The starting design is an 81-residue minibinder that lays two helices against a largely helical, acidic face of an SCP-2 sterol transfer family protein from a Candidatus Lokiarchaeota archaeon.

Target sequence: MVDAELIKQLIELRDKEKREAKDALTLFGIYKELVKDIEEVKEELDDMDEIIIQNNYTDADFKYWVKLGNGKFDVGQGEASDPSVIMNADTETWSGLGSGDIDATSAYMAGDLSIEGNLQDAMAYGEVLDLIRDFIEDLEE

Starting binder sequence: SKPFDELSPKEKAKTIIAGQVGFVEGVAKYILNPLRARVKELEAEGSEAAAAEIKELYAAGREVRKAKRNIVVPLLFAFAQ

Predicted structure:
């Protein structure tokens, strides 16, 4: 059963006109709890080896990491040791990627989003996020 | 417009990106979205047989996503060189 407070927090973040860098920690913290209730995501995470994503803001002193796979989904502030993928973008780009206003492939090819490391892992990460977002979308129906 | 072989390297890259976006959108529209819609029907049914079929559809979705990555990533790598 999904915690009603988590749903309230998701709605508040979605309804913000402009996300701040630290909103990413709040969002991914909510995702960490939601995935415990999303059977399809749990199966996806069980089927994959651990991936460590390092997300950096180029226009702020803010970094966070996401660890997923081996049945886990976790988030933390700062730098991970030995990340699989390092992603760099400014706040505006991260906000647009999160809201869907900016296409990730277009941002990558334009140089607005830097992706270093394993592209297979980067895409698998995005697909897990899509599964979570699909679940959230279905709750709002 | 020009044949692909007559395009500049920059024009070729833009054409490849547009094709890859179209492929990803097509996989979503014609495969992944119908799988998700079927899962939603089965969830509404709620039987043990429906639950078993849902797990099969989750596995099918995983295989489709893997196949998609195996096509897209080599193309991106090849043209980013």
């Amino acid at each position: 059963m999904v915690d009603a407070e988590l749903i309230k927090q998701l709605i508040e973040l979605r309804d913000k006109e402009k996300r701040e860098a630290k909103d990413a920690l709040t969002l991914f913290g909510i995702y960490k709890e939601l995935v415990k209730d999303i059977e399809e995501v749990k199966e996806e995470l069980d089927d994959m080896d651990e991936i460590i994503i390092q997300n950096n803001y180029t226009d702020a002193d803010f970094k966070y990491w996401v660890k997923l796979g081996n049945g886990k989904f976790d988030v933390g502030q700062g730098e991970a040791s030995d990340p699989s993928v390092i992603m760099n973008a400014d706040t505006e780009t991260w906000s647009g990627l999160g809201s869907g206003d900016i296409d990730a492939t277009s941002a990558y090819m334009a140089g607005d989003l830097s992706i270093e490391g394993n592209l297979q892992d980067a895409m698998a990460y995005g697909e897990v996020l899509d599964l979570i977002r699909d679940f959230i979308e279905d709750l709002e129906e | 417009s020009k044949p692909f072989d007559e395009l500049s390297p920059k024009e070729k890259a833009k054409t490849i990106i547009a094709g890859q976006v179209g492929f990803v959108e097509g996989v979503a529209k014609y495969i992944l979205n119908p799988l998700r819609a079927r899962v939603k029907e089965l969830e509404a049914e709620g039987s043990e047989a429906a639950a078993a079929e849902i797990k099969e559809l989750y596995a099918a979705g995983r295989e489709v996503r893997k196949a998609k990555r195996n096509i897209v990533v080599p193309l991106l790598f090849a043209f980013a060189q």

The binder's second helix makes most of the contacts. Its Lys55, Arg62, Arg65, Lys66, Lys68 and Arg69 form salt bridges with target carboxylates, while its Val72 and Val73 lie against the patch around target Met123. On the binder's first helix, Ile17 meets target Met109, and Arg36 and Lys40 reach the acidic stretch from target Asp134 to Glu141.

All structures and outcomes here are computed, with each effect judged by comparing predicted interfaces rather than by measurement. Residues are the binder's unless attributed to the target.

## Round 1

E25Q and F77H change two residues with no steady target contact. The pair likely favors complex formation and is carried forward. Gln25 makes no lasting contact, and His77 only grazes target Leu119. The contacts explain little, though shedding a negative charge may suit this acidic target.

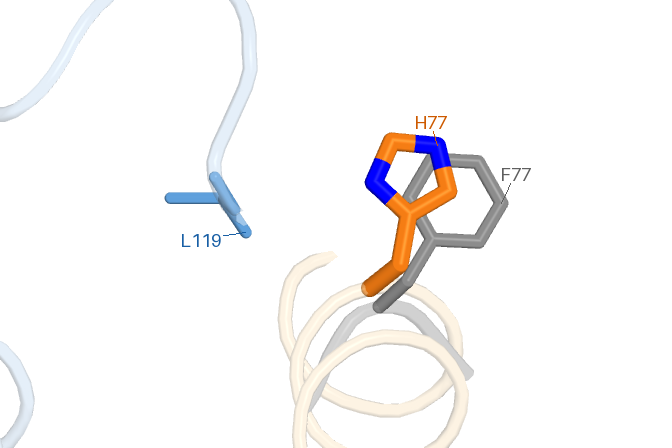
F77H beside target Leu119, with the old side chain gray, the new one orange and target residues blue. Here and below, any dashes link polar atoms that lie close in one sampled model; a bond that most other predictions lack is treated as absent in the text.

## Round 2

D5E alters a loop residue that makes no steady contact, and Y58F removes the hydroxyl from a ring resting on target Glu39, Glu40 and Glu43. The predicted result is a neutral change, so neither edit is kept. Glu5 stays free, and Phe58 covers the same glutamates, suggesting that the hydroxyl is dispensable.

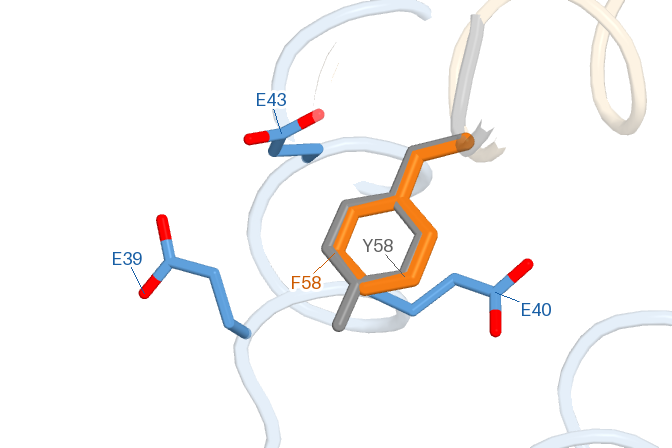
Y58F with target Glu39, Glu40 and Glu43.

## Round 3

R69Y replaces an arginine that pairs with target Glu127, hydrogen-bonds to the backbone of target Gln120 and lies across target Met123 and Ala124. V72P replaces a valine touching the same methionine. These edits yield a binder predicted to grip far less firmly than the best design so far. The variant has no reliable placement on the target. Tyrosine cannot make the salt bridge and proline disrupts helices, so either could be responsible.

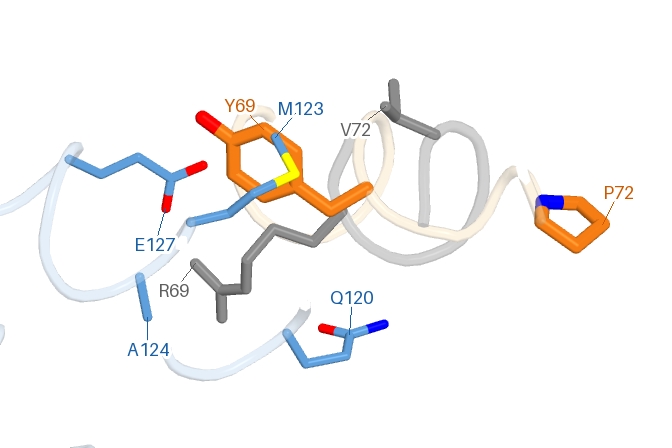
R69Y and V72P overlaid on the earlier pose, with target Gln120, Met123, Ala124 and Glu127.

## Round 4

K68R and R69E change neighbors that both form salt bridges with target Glu127. According to the prediction, the variant binds far worse than the best design so far. Arg68 keeps its bridge. Glu69 touches target Gln120 and Met123 but brings a negative charge close to target Glu127, and that repulsion is the likely problem. Arg36, Arg62 and Asn70 also lose contacts.

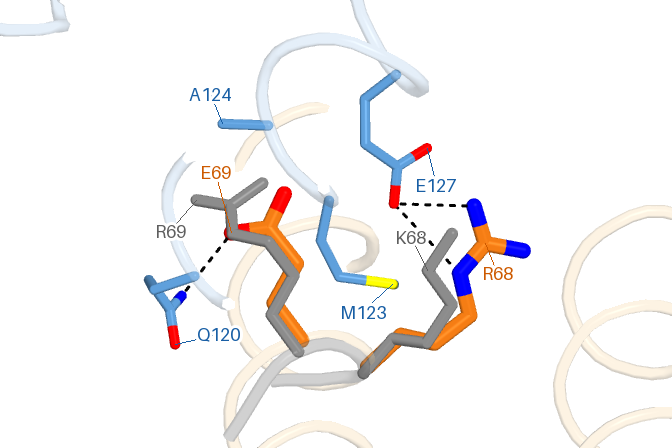
R69E and K68R with target Gln120, Met123, Ala124 and Glu127.

## Round 5

Y58D replaces the ring lying on the target's glutamates, while K68Q and R69K change both partners of target Glu127. In the modelled complex, the variant binds far less favorably than the best design so far. Its position is too uncertain to read contacts from. Adding an acid among acids while removing a positive charge plausibly spoils the electrostatic match.

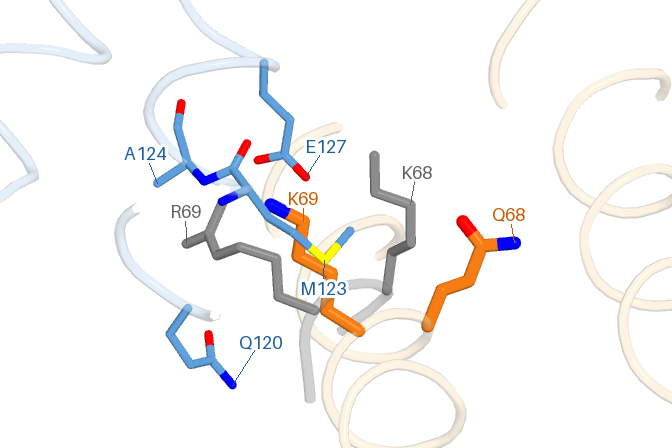
R69K and K68Q overlaid on the earlier pose, with target Gln120, Met123, Ala124 and Glu127.

## Round 6

R36K shortens a side chain that pairs with target Asp134, Glu137 and Asp138. E48P changes a residue with no steady contact, and Y58W enlarges the ring on the target's glutamates. When you put these into the binder, predicted affinity holds, and the best design so far stays. Trp58 keeps the packing and adds a hydrogen bond to target Glu40, while Pro48 makes no contact. Lys36 bridges only to target Asp134, and Lys40 and Arg65 each lose a contact. Gains and losses may cancel, or each may be small.

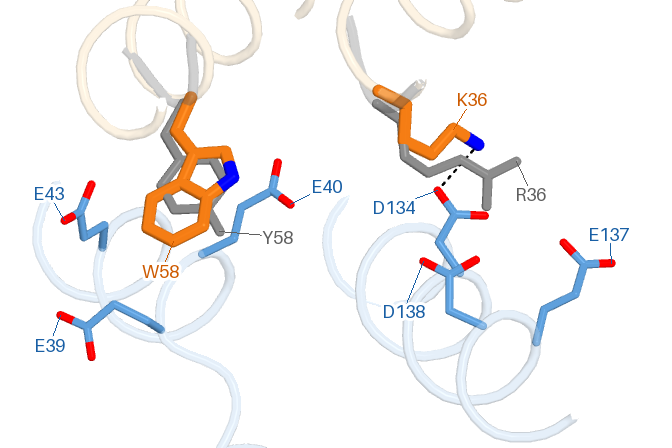
Y58W and R36K with target Glu39, Glu40, Glu43, Asp134, Glu137 and Asp138.

## Round 7

R65K changes an arginine that pairs with target Glu40 and Glu44 and rests on target Glu127 and Leu131. R69Y removes a salt bridge to that same Glu127. Together they likely disfavor complex formation strongly. No dependable binding pose emerges. Lysine may be unable to span what Arg65 does, but the lost charge at position 69 could also account for the result.

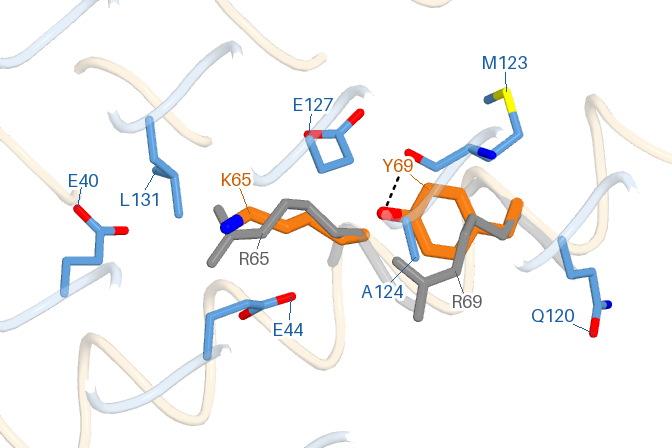
R69Y and R65K with target Glu40, Glu44, Gln120, Met123, Ala124, Glu127 and Leu131.

## Round 8

Y58R replaces the ring on the target's glutamates, R62Q neutralizes a partner of target Glu43, and N70H replaces a residue hydrogen-bonded to target Gln120. In summary, the three are a predicted setback. Arg58 touches target Glu39 and Glu40 without forming a salt bridge, Gln62 bonds to the backbone of target Glu43, and His70 only brushes target Gln120. Val21 gains a contact with target Thr105, but Lys55 loses both its bridges and Arg36 loses one. Weaker charge pairing probably outweighs the gains.

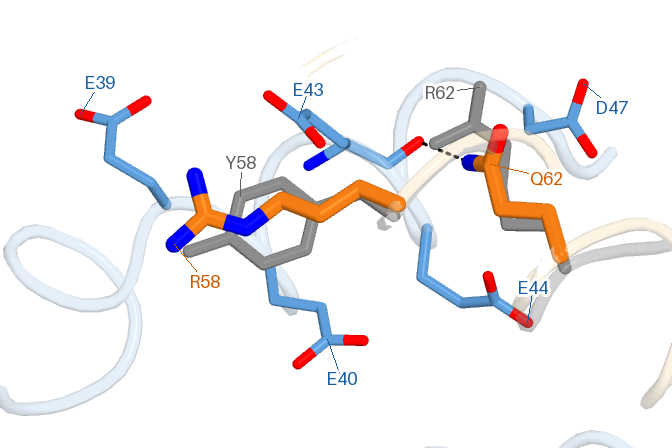
R62Q and Y58R with target Glu39, Glu40, Glu43, Glu44 and Asp47.

## Round 9

K55Q neutralizes the partner of target Glu39 and Glu43, and R69K shortens a partner of target Glu127. The resulting binder is expected to grip much less firmly than the best design so far. Gln55 hardly reaches target Glu43. Lys69 rests on target Gln120 and Met123 with no salt bridge in this variant, and Arg36 loses one too. Losing charge pairs at several sites at once may explain the drop.

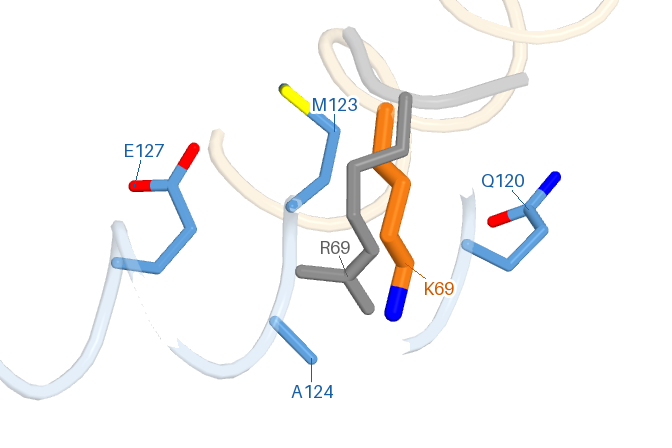
R69K with target Gln120, Met123, Ala124 and Glu127.

## Round 10

K55V and R62S remove both positive partners of target Glu43, and N70K replaces the asparagine bonded to target Gln120. The prediction has this variant binding far worse than the best design so far. It cannot be placed with confidence. Short, neutral side chains probably leave the acidic cluster poorly matched, and a lysine added farther along the helix appears not to compensate.

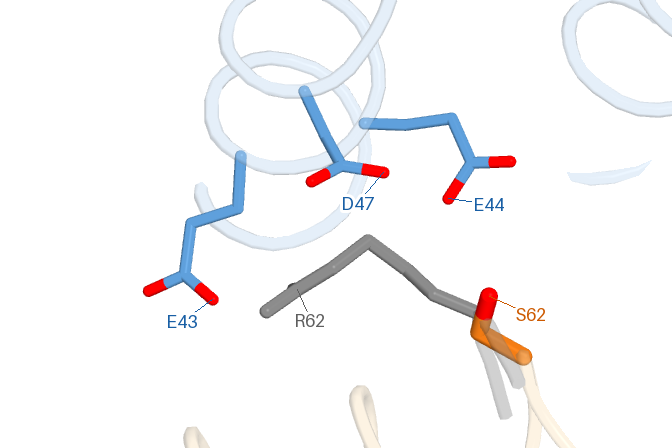
R62S overlaid on the earlier pose, with target Glu43, Glu44 and Asp47.

## Round 11

Y58D replaces the ring on the target's glutamates, K68L removes a salt bridge to target Glu127, and A80S changes a residue with no steady contact. Modelled with the target, the variant binds far less favorably than the best design so far. Its pose is unresolved. As in round 5, an acid at 58 accompanies a lost charge at 68, so their effects cannot be separated.

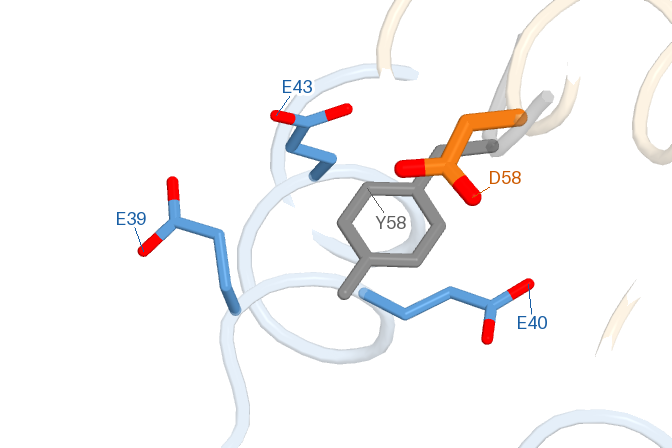
Y58D overlaid on the earlier pose, with target Glu39, Glu40 and Glu43.

## Round 12

E43Q, A52V and E56Q change binder residues that have no steady target contact. With these in the binder, predicted affinity rises, and all three are carried forward. None of the new side chains engages the target, so contacts do not explain the gain. Removing two negative charges may reduce long-range repulsion, although Val52 could contribute.

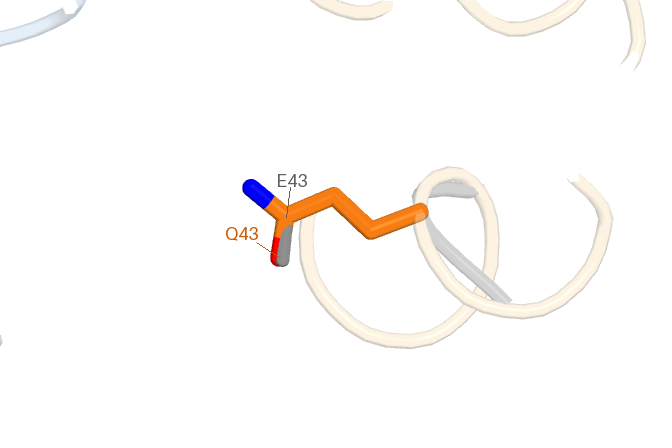
The binder's E43Q edit, with no target residue close enough to draw.

## Round 13

Y58R replaces the ring on the target's glutamates, R69L removes a salt bridge to target Glu127, and V73I enlarges a valine lying on target Leu119 and Gln120. The combination likely disfavors complex formation by a wide margin. No trustworthy pose is found. Leucine cannot pair with a carboxylate, which is one plausible cause, but the other edits may share the cost.

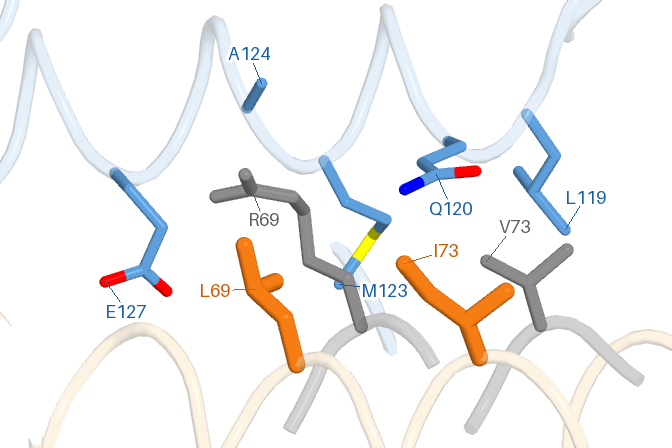
R69L and V73I with target Leu119, Gln120, Met123, Ala124 and Glu127.

## Round 14

K66R changes the partner of target Asp47. V72G and V73L change the valines lying on target Met123 and on target Leu119 and Gln120, respectively. Taken together, they are a large predicted setback. Arg66 keeps the salt bridge, but Gly72 loses contact and Leu73 only skims target Leu119 and Met123. Looser nonpolar packing is the likely cause, and glycine may also destabilize the helix.

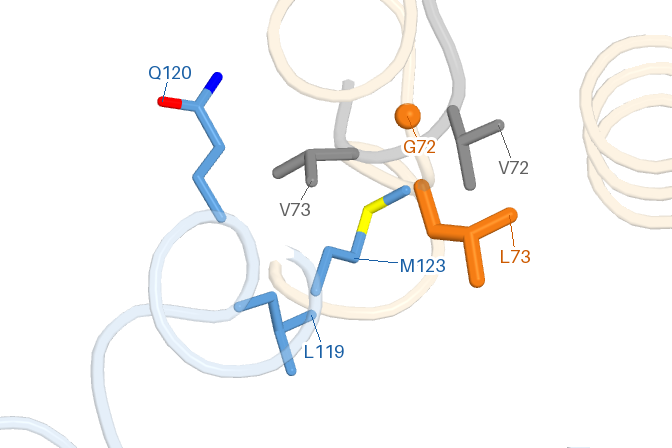
V73L and V72G with target Leu119, Gln120 and Met123.

## Round 15

A13R and P34Q change first-helix residues with no steady target contact. They yield a binder predicted to grip far more firmly than the best design so far, and both are kept. Neither new side chain engages the target, yet the helix sits differently. Ala18 and Val21 take over from Ile17 on target Met109, and Gln25 hydrogen-bonds to target Thr105, while Arg69 loses its packing against target Gln120. Removing the proline may let the helix settle better, and Arg13 adds positive charge, but neither edit is tested alone.

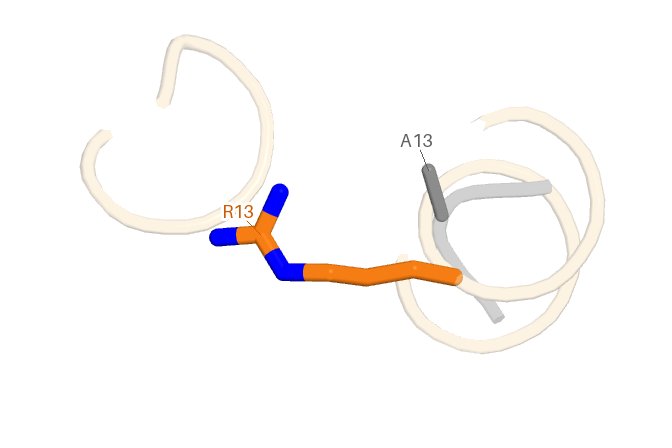
A13R, with no target residue close enough to draw.

## Round 16

R69K and N70Q change two residues hydrogen-bonded to target Gln120, the first of which also pairs with target Glu127. According to the prediction, the variant binds about as well as the best design so far, which stays. Both hydrogen bonds vanish, and Arg62 loses some packing. Unlike in round 9, however, Lys69 keeps the salt bridge and lies across target Met123 and Ala124. This suggests that the charge pair and packing matter more than the hydrogen bonds.

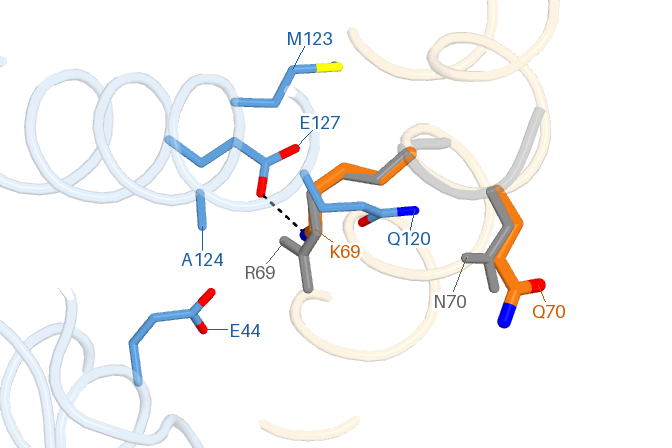
R69K and N70Q with target Glu44, Gln120, Met123, Ala124 and Glu127.

## Round 17

R36K shortens the partner of target Asp134, Glu137 and Asp138, and Y58F trims the ring on the target's glutamates. In the modelled complex, the variant binds about as favorably as the best design so far and is not kept. Phe58 preserves the packing, Lys36 bridges only to target Asp134, and Lys40 no longer rests on target Asp138. The extra bridges of Arg36 appear to add little.

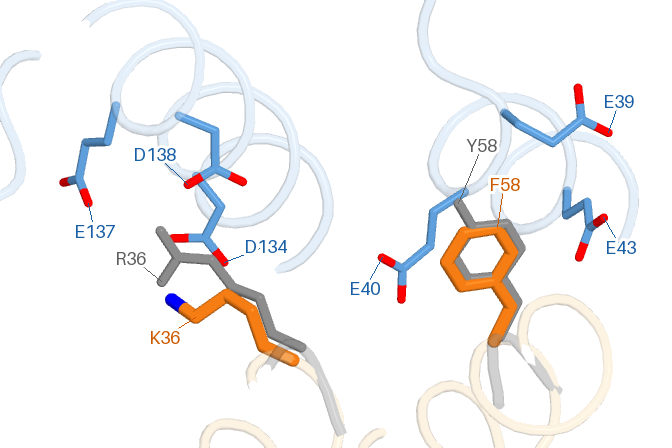
Y58F and R36K with target Glu39, Glu40, Glu43, Asp134, Glu137 and Asp138.

## The resulting design

The best design overall comes from round 15 and carries A13R, E25Q, P34Q, E43Q, A52V, E56Q and F77H. It is predicted to bind far better than the start, with a confidently modelled interface in which Leu76, His77 and Phe79 also lie against the patch around target Met109 and Leu119.

Final binder sequence: SKPFDELSPKEKRKTIIAGQVGFVQGVAKYILNQLRARVKELQAEGSEAAAVEIKQLYAAGREVRKAKRNIVVPLLHAFAQ

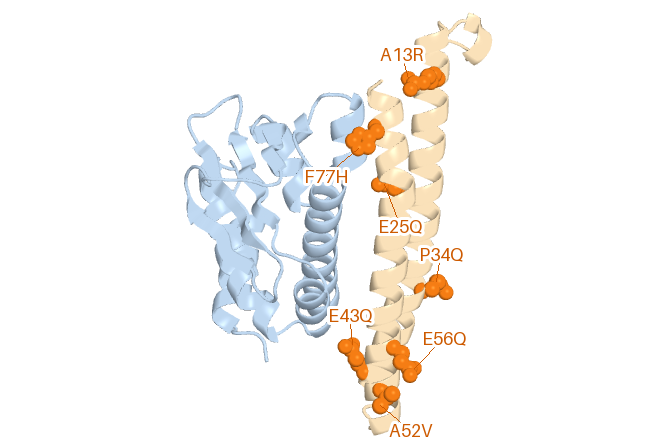
The final complex, with the target pale blue, the binder pale orange and side chains that differ from the start as orange spheres.

## What this target wants

The predictions favor long, positive side chains at binder positions 55, 62, 65, 66, 68 and 69, facing the target's acidic residues, although their individual contributions are not isolated. Position 69 appears to need its salt bridge to target Glu127, which lysine supplies in one setting but not another. Binder positions 36 and 40 meet a second acidic patch, and lysine seems sufficient at 36.

Position 58 suits an aromatic ring, whether tyrosine, phenylalanine or tryptophan. The models also favor keeping the valines at 72 and 73 against target Leu119, Gln120 and Met123, with nonpolar residues at 18, 21, 76 and 79 covering target Met109 and a glutamine at 25 bonding to target Thr105.

The predictions argue against acids at 58 or 69, against stripping positive charges from the second helix, and against glycine or proline at 72. All the predicted gains come from editing residues that had no steady target contact, in combinations that make the binder less negative and, for the largest gain, also remove a proline from the first helix.